# Designing a minibinder for the terminase small subunit

The target is the terminase small subunit, or possibly one domain of it.

Target sequence: MYLIECANAYLAAVQLEQKEMDYQTAFAVMMVKKQLQSHVEFLQSEEMKLAEKYGEKDEKGNVKWTERGTFPYRDADAAAGYQKERRALGMTQVEDDFTVQHAPVPEKITPMQLEALEKFIVFGGEG

Starting binder: SSLSGLSEKQLKRYRKMARAYAEENGDSSFSLLRLVFQMQKEGATSSEVAEIVDDFYEALEKKQ

Predicted complex (target, then binder):
């Protein structure tokens, strides 16, 4: 499984996390987030290192983060390098030893959420 | 903290950021994850984070 797939599953779980959620769904979402937490923290930490490597710096040597949470690249070569390394980071393989969760079919779920969670949660029917 | 959420000003800023990220080229999941972690560090509730993620994917769907 790729690290970017872990990120997409985590984001789908975050998206499904609602106040009005039955216990089984709440538990499944919590377990997915818990199982993926270290992976998404690693991915975020490594991406921030790439921003530091390729980002334009101010006079104090800090990356010029905008108010929108973006940063300018030093030049076109830096932009290409950042994108290449970010893609490679997302394609890092991780072990598939996650415990599959079971939950009832949620009242609202998109095809994108279903695809992101398909390796982590079985909704409805047989598990 | 789960005891407090974000101010309306902070939420308005994050909604704007999420839409901007969805419009960027490249792998938008990295930018969204960075946004989610920033919101969590500032004390966003789970519902506030879910709303921002919804806004991002809604904007991404309209781009495609």
């Amino acid at each position: 499984m790729y690290l970017i797939e872990c990120a997409n599953a985590y984001l789908a779980a975050v998206q499904l996390e609602q106040k009005e959620m039955d216990y089984q769904t709440a538990f499944a979402v919590m377990m997915v987030k818990k199982q993926l937490q270290s992976h998404v923290e690693f991915l975020q930490s490594e991406e921030m290192k790439l921003a530091e490597k390729y980002g334009e710096k101010d006079e104090k040597g800090n990356v010029k983060w905008t108010e929108r949470g973006t940063f300018p690249y030093r030049d076109a070569d830096a932009a290409a390098g950042y994108q290449k390394e970010r893609r490679a980071l997302g394609m890092t393989q991780v072990e598939d030893d996650f415990t599959v969760q079971h939950a009832p079919v949620p009242e609202k779920i998109t095809p994108m959420q279903l695809e992101a969670l398909e390796k982590f949660i079985v909704f409805g029917g047989e598990g | 903290s789960s005891l407090s959420g974000l101010s309306e000003k902070q939420l308005k800023r994050y909604r704007k950021m999420a839409r901007a990220y969805a419009e960027e080229n490249g792998d938008s999941s990295f930018s969204l994850l960075r946004l989610v972690f920033q919101m969590q560090k500032e004390g966003a509730t789970s519902s506030e984070v879910a709303e921002i993620v919804d806004d991002f994917y809604e904007a991404l769907e309209k781009k495609q």

Every structure and every verdict on binding here comes from computation, not measurement.

## 1. E24F, R34V, A50L and Y57K

Problem: Relative to the starting design, our first template, is this variant predicted to bind tighter or looser?

Solution: Far looser, so the template stays. Binder Arg34 forms a salt bridge with target Glu47, hydrogen-bonds to the Gly69 backbone and packs against Trp65; valine does none of this. Lys57 also gives up tyrosine's packing on target Met112. Phe24 and Leu50 find new contacts that apparently cannot compensate, though no single replacement can be blamed.

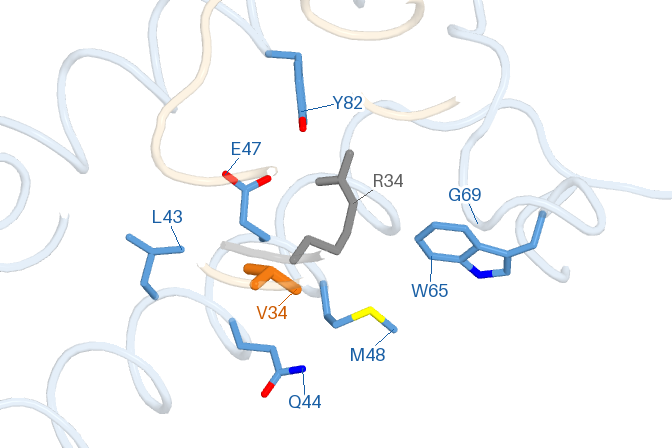
R34V near target Gln44, Glu47, Trp65 and Gly69, with the old side chain gray, the new one orange and target residues blue. The close-ups each come from a single predicted structure, whose polar contacts are dashed; some don't hold up in repeat predictions, and the text doesn't count them.

## 2. M17P

Problem: Does M17P reduce the binder's predicted affinity?

Solution: Yes, and it is dropped. Proline rests against target Arg68 as methionine does, but binder Tyr21 loses its hydrogen bond to the target's Gly69 backbone. Lacking an amide hydrogen, proline probably disturbs the first helix.

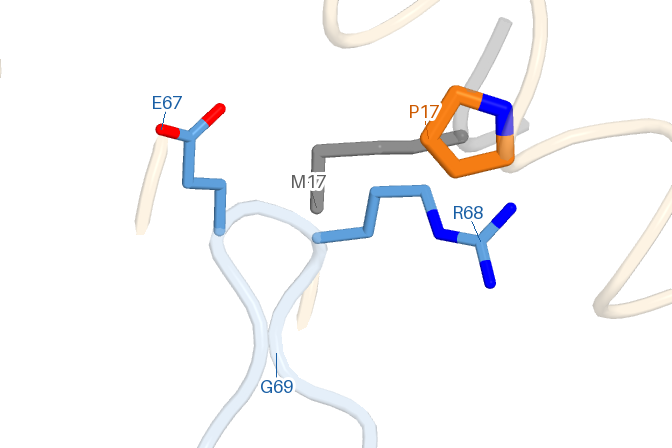
M17P beside target Glu67, Arg68 and Gly69.

## 3. F30R

Problem: Is the binder expected to bind better with F30R?

Solution: No, worse, so Phe30 stays. On the second helix, it fills a partly hydrophobic target pocket including Ile4, Leu43 and Leu89. Arginine loses both leucines, takes the Glu47 salt bridge from binder Arg34 and puts positive charge beside target Arg86. The pocket seems to prefer a nonpolar occupant.

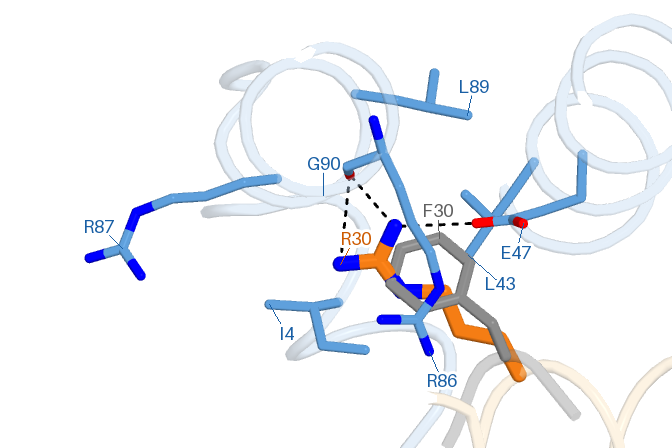
F30R among target Ile4, Leu43, Glu47, Arg86 and Leu89.

## 4. S29A and F30M

Problem: Is this variant modelled as a tighter or a looser binder than the template?

Solution: Tighter, and it becomes the template. Ala29 gives up serine's hydrogen bond to target Asn8. Met30 keeps the packing on target Ile4, Leu43, Glu47 and Arg86, while binder Ser31 gains a hydrogen bond to Arg86. Alanine's helical preference or methionine's flexibility may help; we cannot separate them.

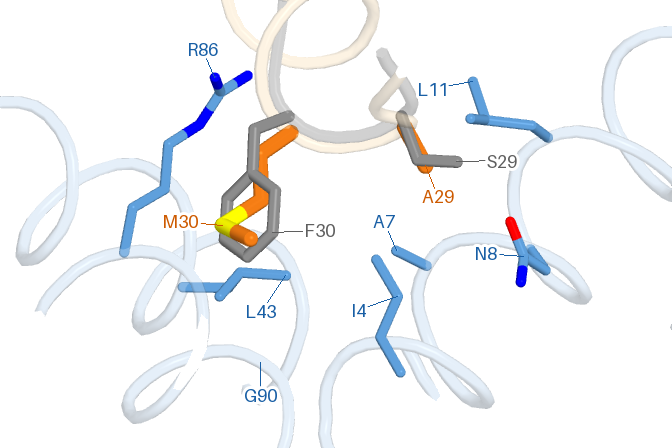
F30M and S29A near target Ile4, Asn8, Leu43 and Arg86.

## 5. Y57F

Problem: Does Y57F lower the computed affinity?

Solution: Yes, so the template keeps tyrosine. Both rings pack from the third helix against target Gln15 and Met112. Only a hydroxyl is removed, and the contacts do not explain the decline.

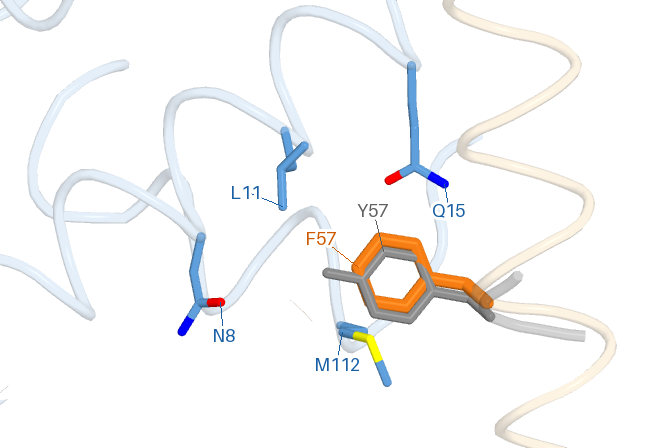
Y57F beside target Gln15 and Met112.

## 6. V49M

Problem: Does V49M improve predicted binding?

Solution: No, it is about the same, and Val49 stays. Either side chain on the third helix only grazes target Val14, so the extra length seems to find little to grip.

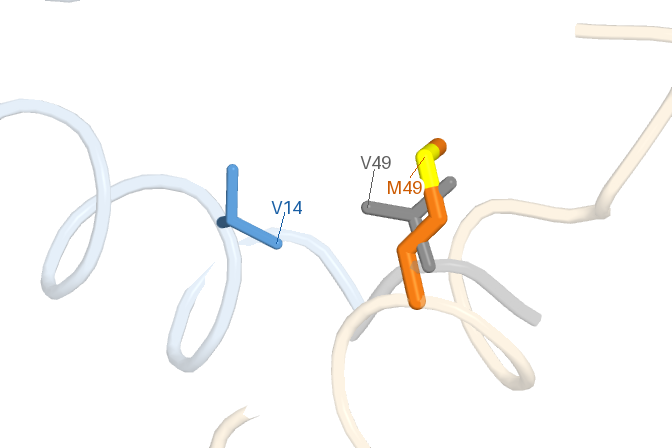
V49M beside target Val14.

## 7. M30A and D54L

Problem: Should we expect this variant to bind tighter or looser than the template?

Solution: Much looser, and it is discarded. Ala30 no longer reaches target Ile4 or Arg86, and binder Arg34 loses its salt bridge. Leu54 cannot make aspartate's hydrogen bonds to target Gln15 and Gln18. An underfilled pocket, lost polar bonds or both could be responsible.

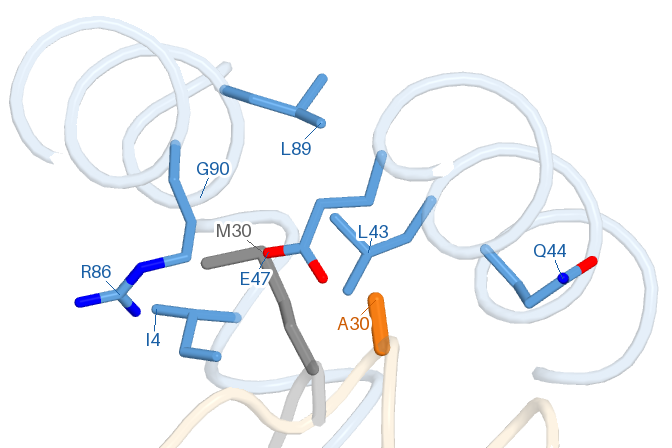
M30A among target Ile4, Leu43, Glu47 and Arg86.

## 8. L32M

Problem: Does L32M reduce the predicted affinity?

Solution: No, it raises it, giving a new template. Both residues pack from the second helix against target Leu11. Binder Leu33 leaves Leu11 while Val53 settles onto it, and the binder's Asp27 backbone gains a hydrogen bond to target Arg86. Flexible methionine may let the helices seat more comfortably.

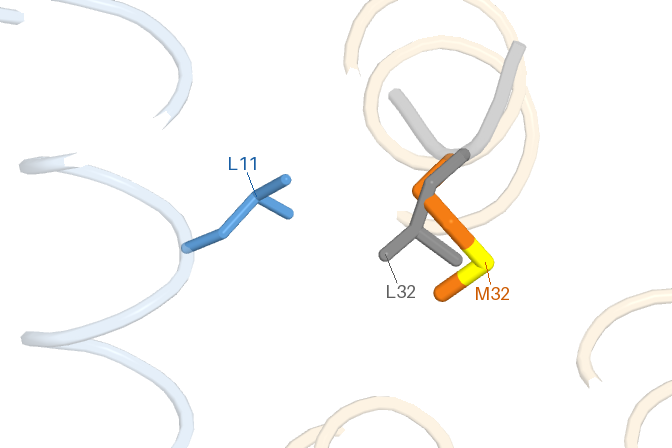
L32M against target Leu11.

## 9. S2N, A50S, F56Y and Y57F

Problem: Is binding predicted to be better with these replacements?

Solution: Yes, better, and all four enter the template. Where Ala50 only packs, Ser50 hydrogen-bonds to the target backbone at Val14, Gln15 and Glu17. Phe57 keeps target Leu11 and Gln15 but trades Met112 for Ala12. Tyr56 just brushes target Leu11, and Asn2 makes no lasting contact. Serine is a plausible contributor, especially as Y57F alone fared worse earlier, but it is not tested separately.

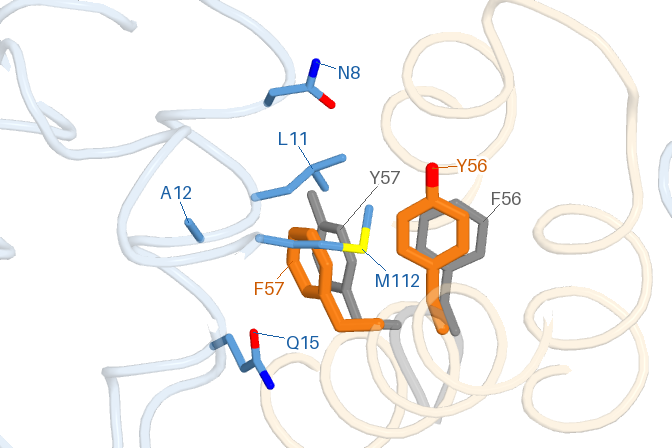
Y57F and F56Y near target Leu11, Ala12, Gln15 and Met112.

## 10. S31D

Problem: Against the template, is the S31D variant computed to be tighter or looser?

Solution: Neither, so Ser31 stays. Its hydrogen bond to target Arg86 becomes a salt bridge, but aspartate also lies near the target's negative Glu47, and binder Glu24 loses its own bridge to Arg86. Gains and losses may cancel.

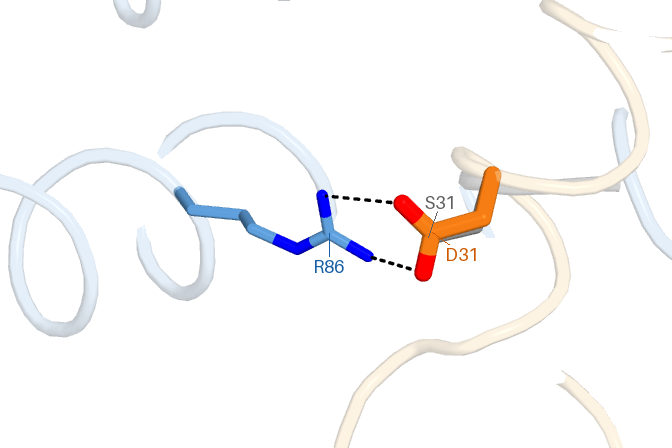
S31D beside target Arg86.

## 11. M30V, L33K, V36S and E61L

Problem: Do these replacements reduce the expected affinity?

Solution: Yes, severely, and none is kept. The variant has no reliable placement on the target, so we reason from the template. There, Met30 fills its pocket, Leu33 packs against target Tyr10, Val40 and Leu43, Val36 skims Leu11, and Glu61 hydrogen-bonds to the Met112 backbone. Lysine in leucine's hydrophobic site is a suspect, but the others may contribute.

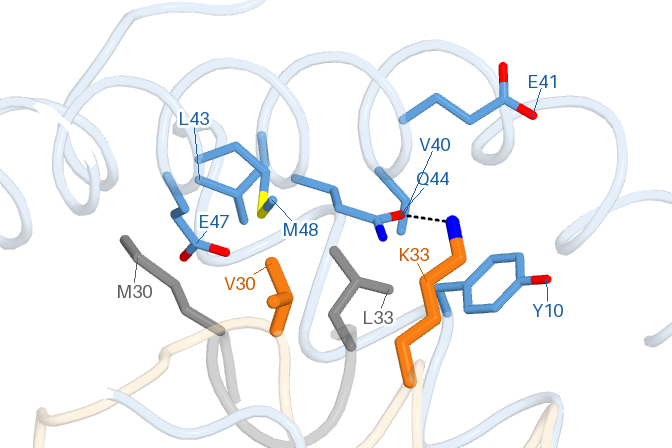
L33K and M30V near target Tyr10, Val40, Leu43 and Glu47.

## 12. V53K

Problem: Does the binder bind better with V53K in the prediction?

Solution: No, far worse, and no trustworthy complex emerges. Val53, which stays, packs from the third helix against target Leu11 and Gln15. A long, charged lysine probably cannot fit this snug site without being stripped of water.

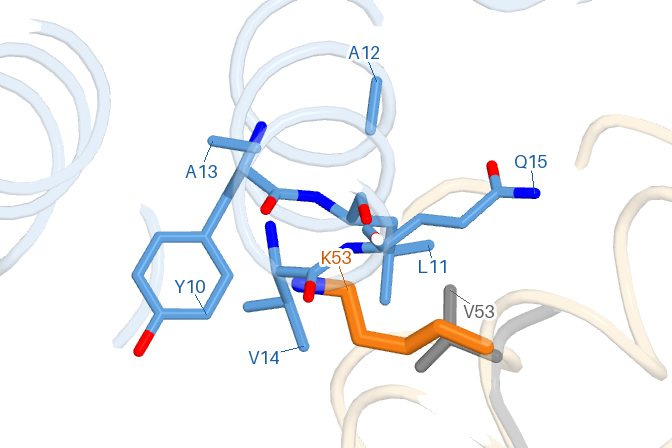
V53K, overlaid on the template's pose, near target Leu11, Val14 and Gln15.

## 13. S47K and K63L

Problem: Is this variant a tighter or a looser binder, as modelled?

Solution: Neither; it roughly matches the template, which stays. Lys47 touches target Lys19 just as serine does, and binder position 63 has no persistent contact either way. Both appear peripheral.

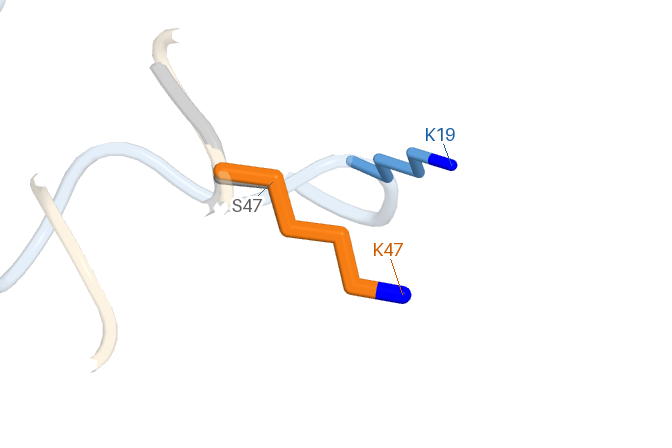
S47K beside target Lys19.

## 14. Y21A and E24S

Problem: Does this pair reduce the predicted affinity?

Solution: No, it leaves it about as is, and the template stands. Ala21 loses tyrosine's hydrogen bond to target Gly69, and Ser24 loses glutamate's salt bridge to Arg86. Binder Arg13 and Arg34 also lose bonds to target Glu67 and Glu47. These links may be dispensable, or offset by gains such as binder Asp54 pairing with target Lys19.

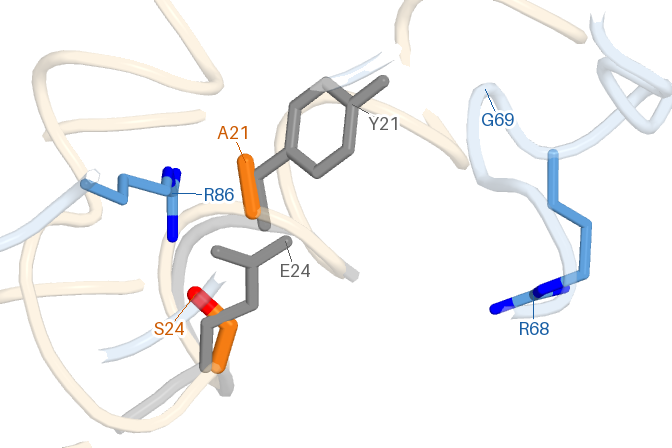
Y21A and E24S near target Arg68, Gly69 and Arg86.

## 15. R13K, E24Y, F37S and Q64D

Problem: Do these replacements make for better computed binding?

Solution: No, worse, and they are dropped. Phe37 on the second helix covers target Val40, Glu41 and Gln44; serine reaches only Gln44. Lys13 loses arginine's hydrogen bond to the target's Glu67 backbone, Tyr24 swaps the Arg86 bridge for packing on Thr70, and Asp64 loses a faint touch on Met112. Since the previous variant tolerates losing those polar bonds, the missing ring is a likely, though unproven, cause.

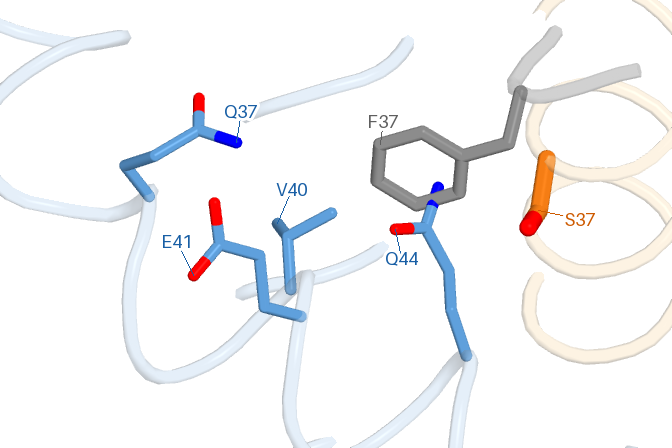
F37S beside target Val40, Glu41 and Gln44.

## 16. M17Y

Problem: Is the M17Y variant predicted to hold the target more tightly or more loosely than the template?

Solution: More loosely, so Met17 stays. Tyrosine keeps the packing on target Arg68 and adds a hydrogen bond to Glu67. Binder Arg13 and Tyr21 trade their bonds to this loop's backbone for other contacts. The ring may shift the first helix unfavorably, but the contacts give no clear answer.

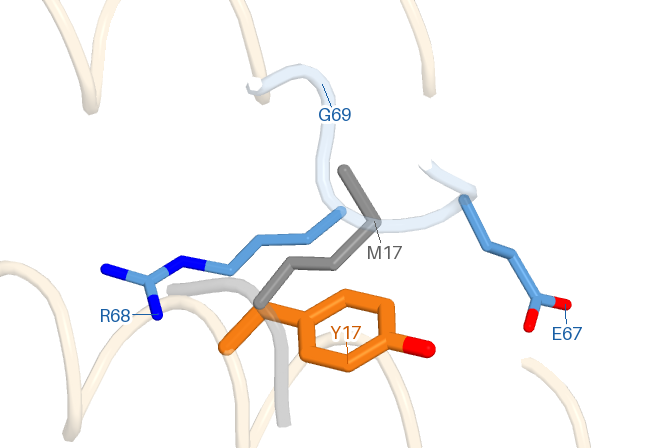
M17Y near target Glu67, Arg68 and Gly69.

## 17. R13K and A29G

Problem: Does this pair lower the modelled affinity?

Solution: Yes, and the template stays. Lys13 again loses the bond to target Glu67. Gly29, like alanine, lies only lightly against target Ile4, Ala7, Asn8 and Leu11, but glycine may loosen the second helix. Either replacement could be responsible.

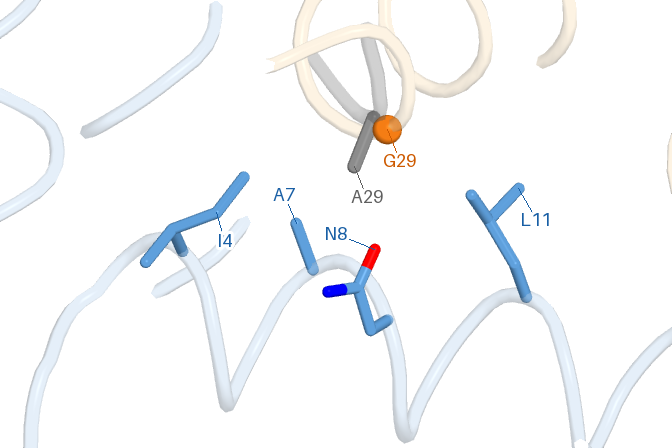
A29G near target Ile4, Ala7, Asn8 and Leu11.

## What the target wants

The best design is variant 9, carrying S2N, S29A, F30M, L32M, A50S, F56Y and Y57F. It is predicted to bind far better than the start, with a confidently modelled interface.

Final binder: SNLSGLSEKQLKRYRKMARAYAEENGDSAMSMLRLVFQMQKEGATSSEVSEIVDDYFEALEKKQ

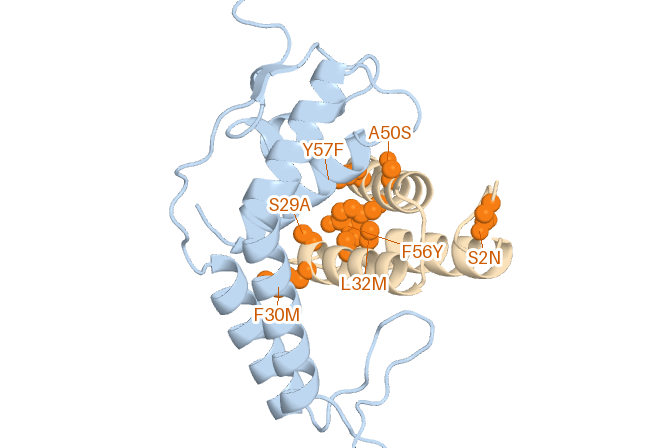
The final complex, with the target pale blue, the binder pale orange and side chains that differ from the start as orange spheres.

The predictions favor hydrophobic packing from the binder's second and third helices. The clearest preferences are a sizeable nonpolar residue at 30 facing target Ile4 and Leu43, with methionine at 32 and compact valine at 53 against target Leu11. Leu33 and Phe37, covering target Val40, also look worth keeping, though tested only in combinations.

Around this core, the favored design uses Arg34 against target Glu47, Ser50 against the backbone near Gln15, and Asp54 against Gln15 itself, none tested alone. Position 57 is aromatic, with the better ring possibly depending on its neighbors.

The predictions argue against positive charge at binder positions 30 and 53, proline or tyrosine at 17, and, less certainly, lysine at 33 or shrinking 29, 30, 34 or 37. An added salt bridge or hydrogen bond does not by itself promise better predicted binding.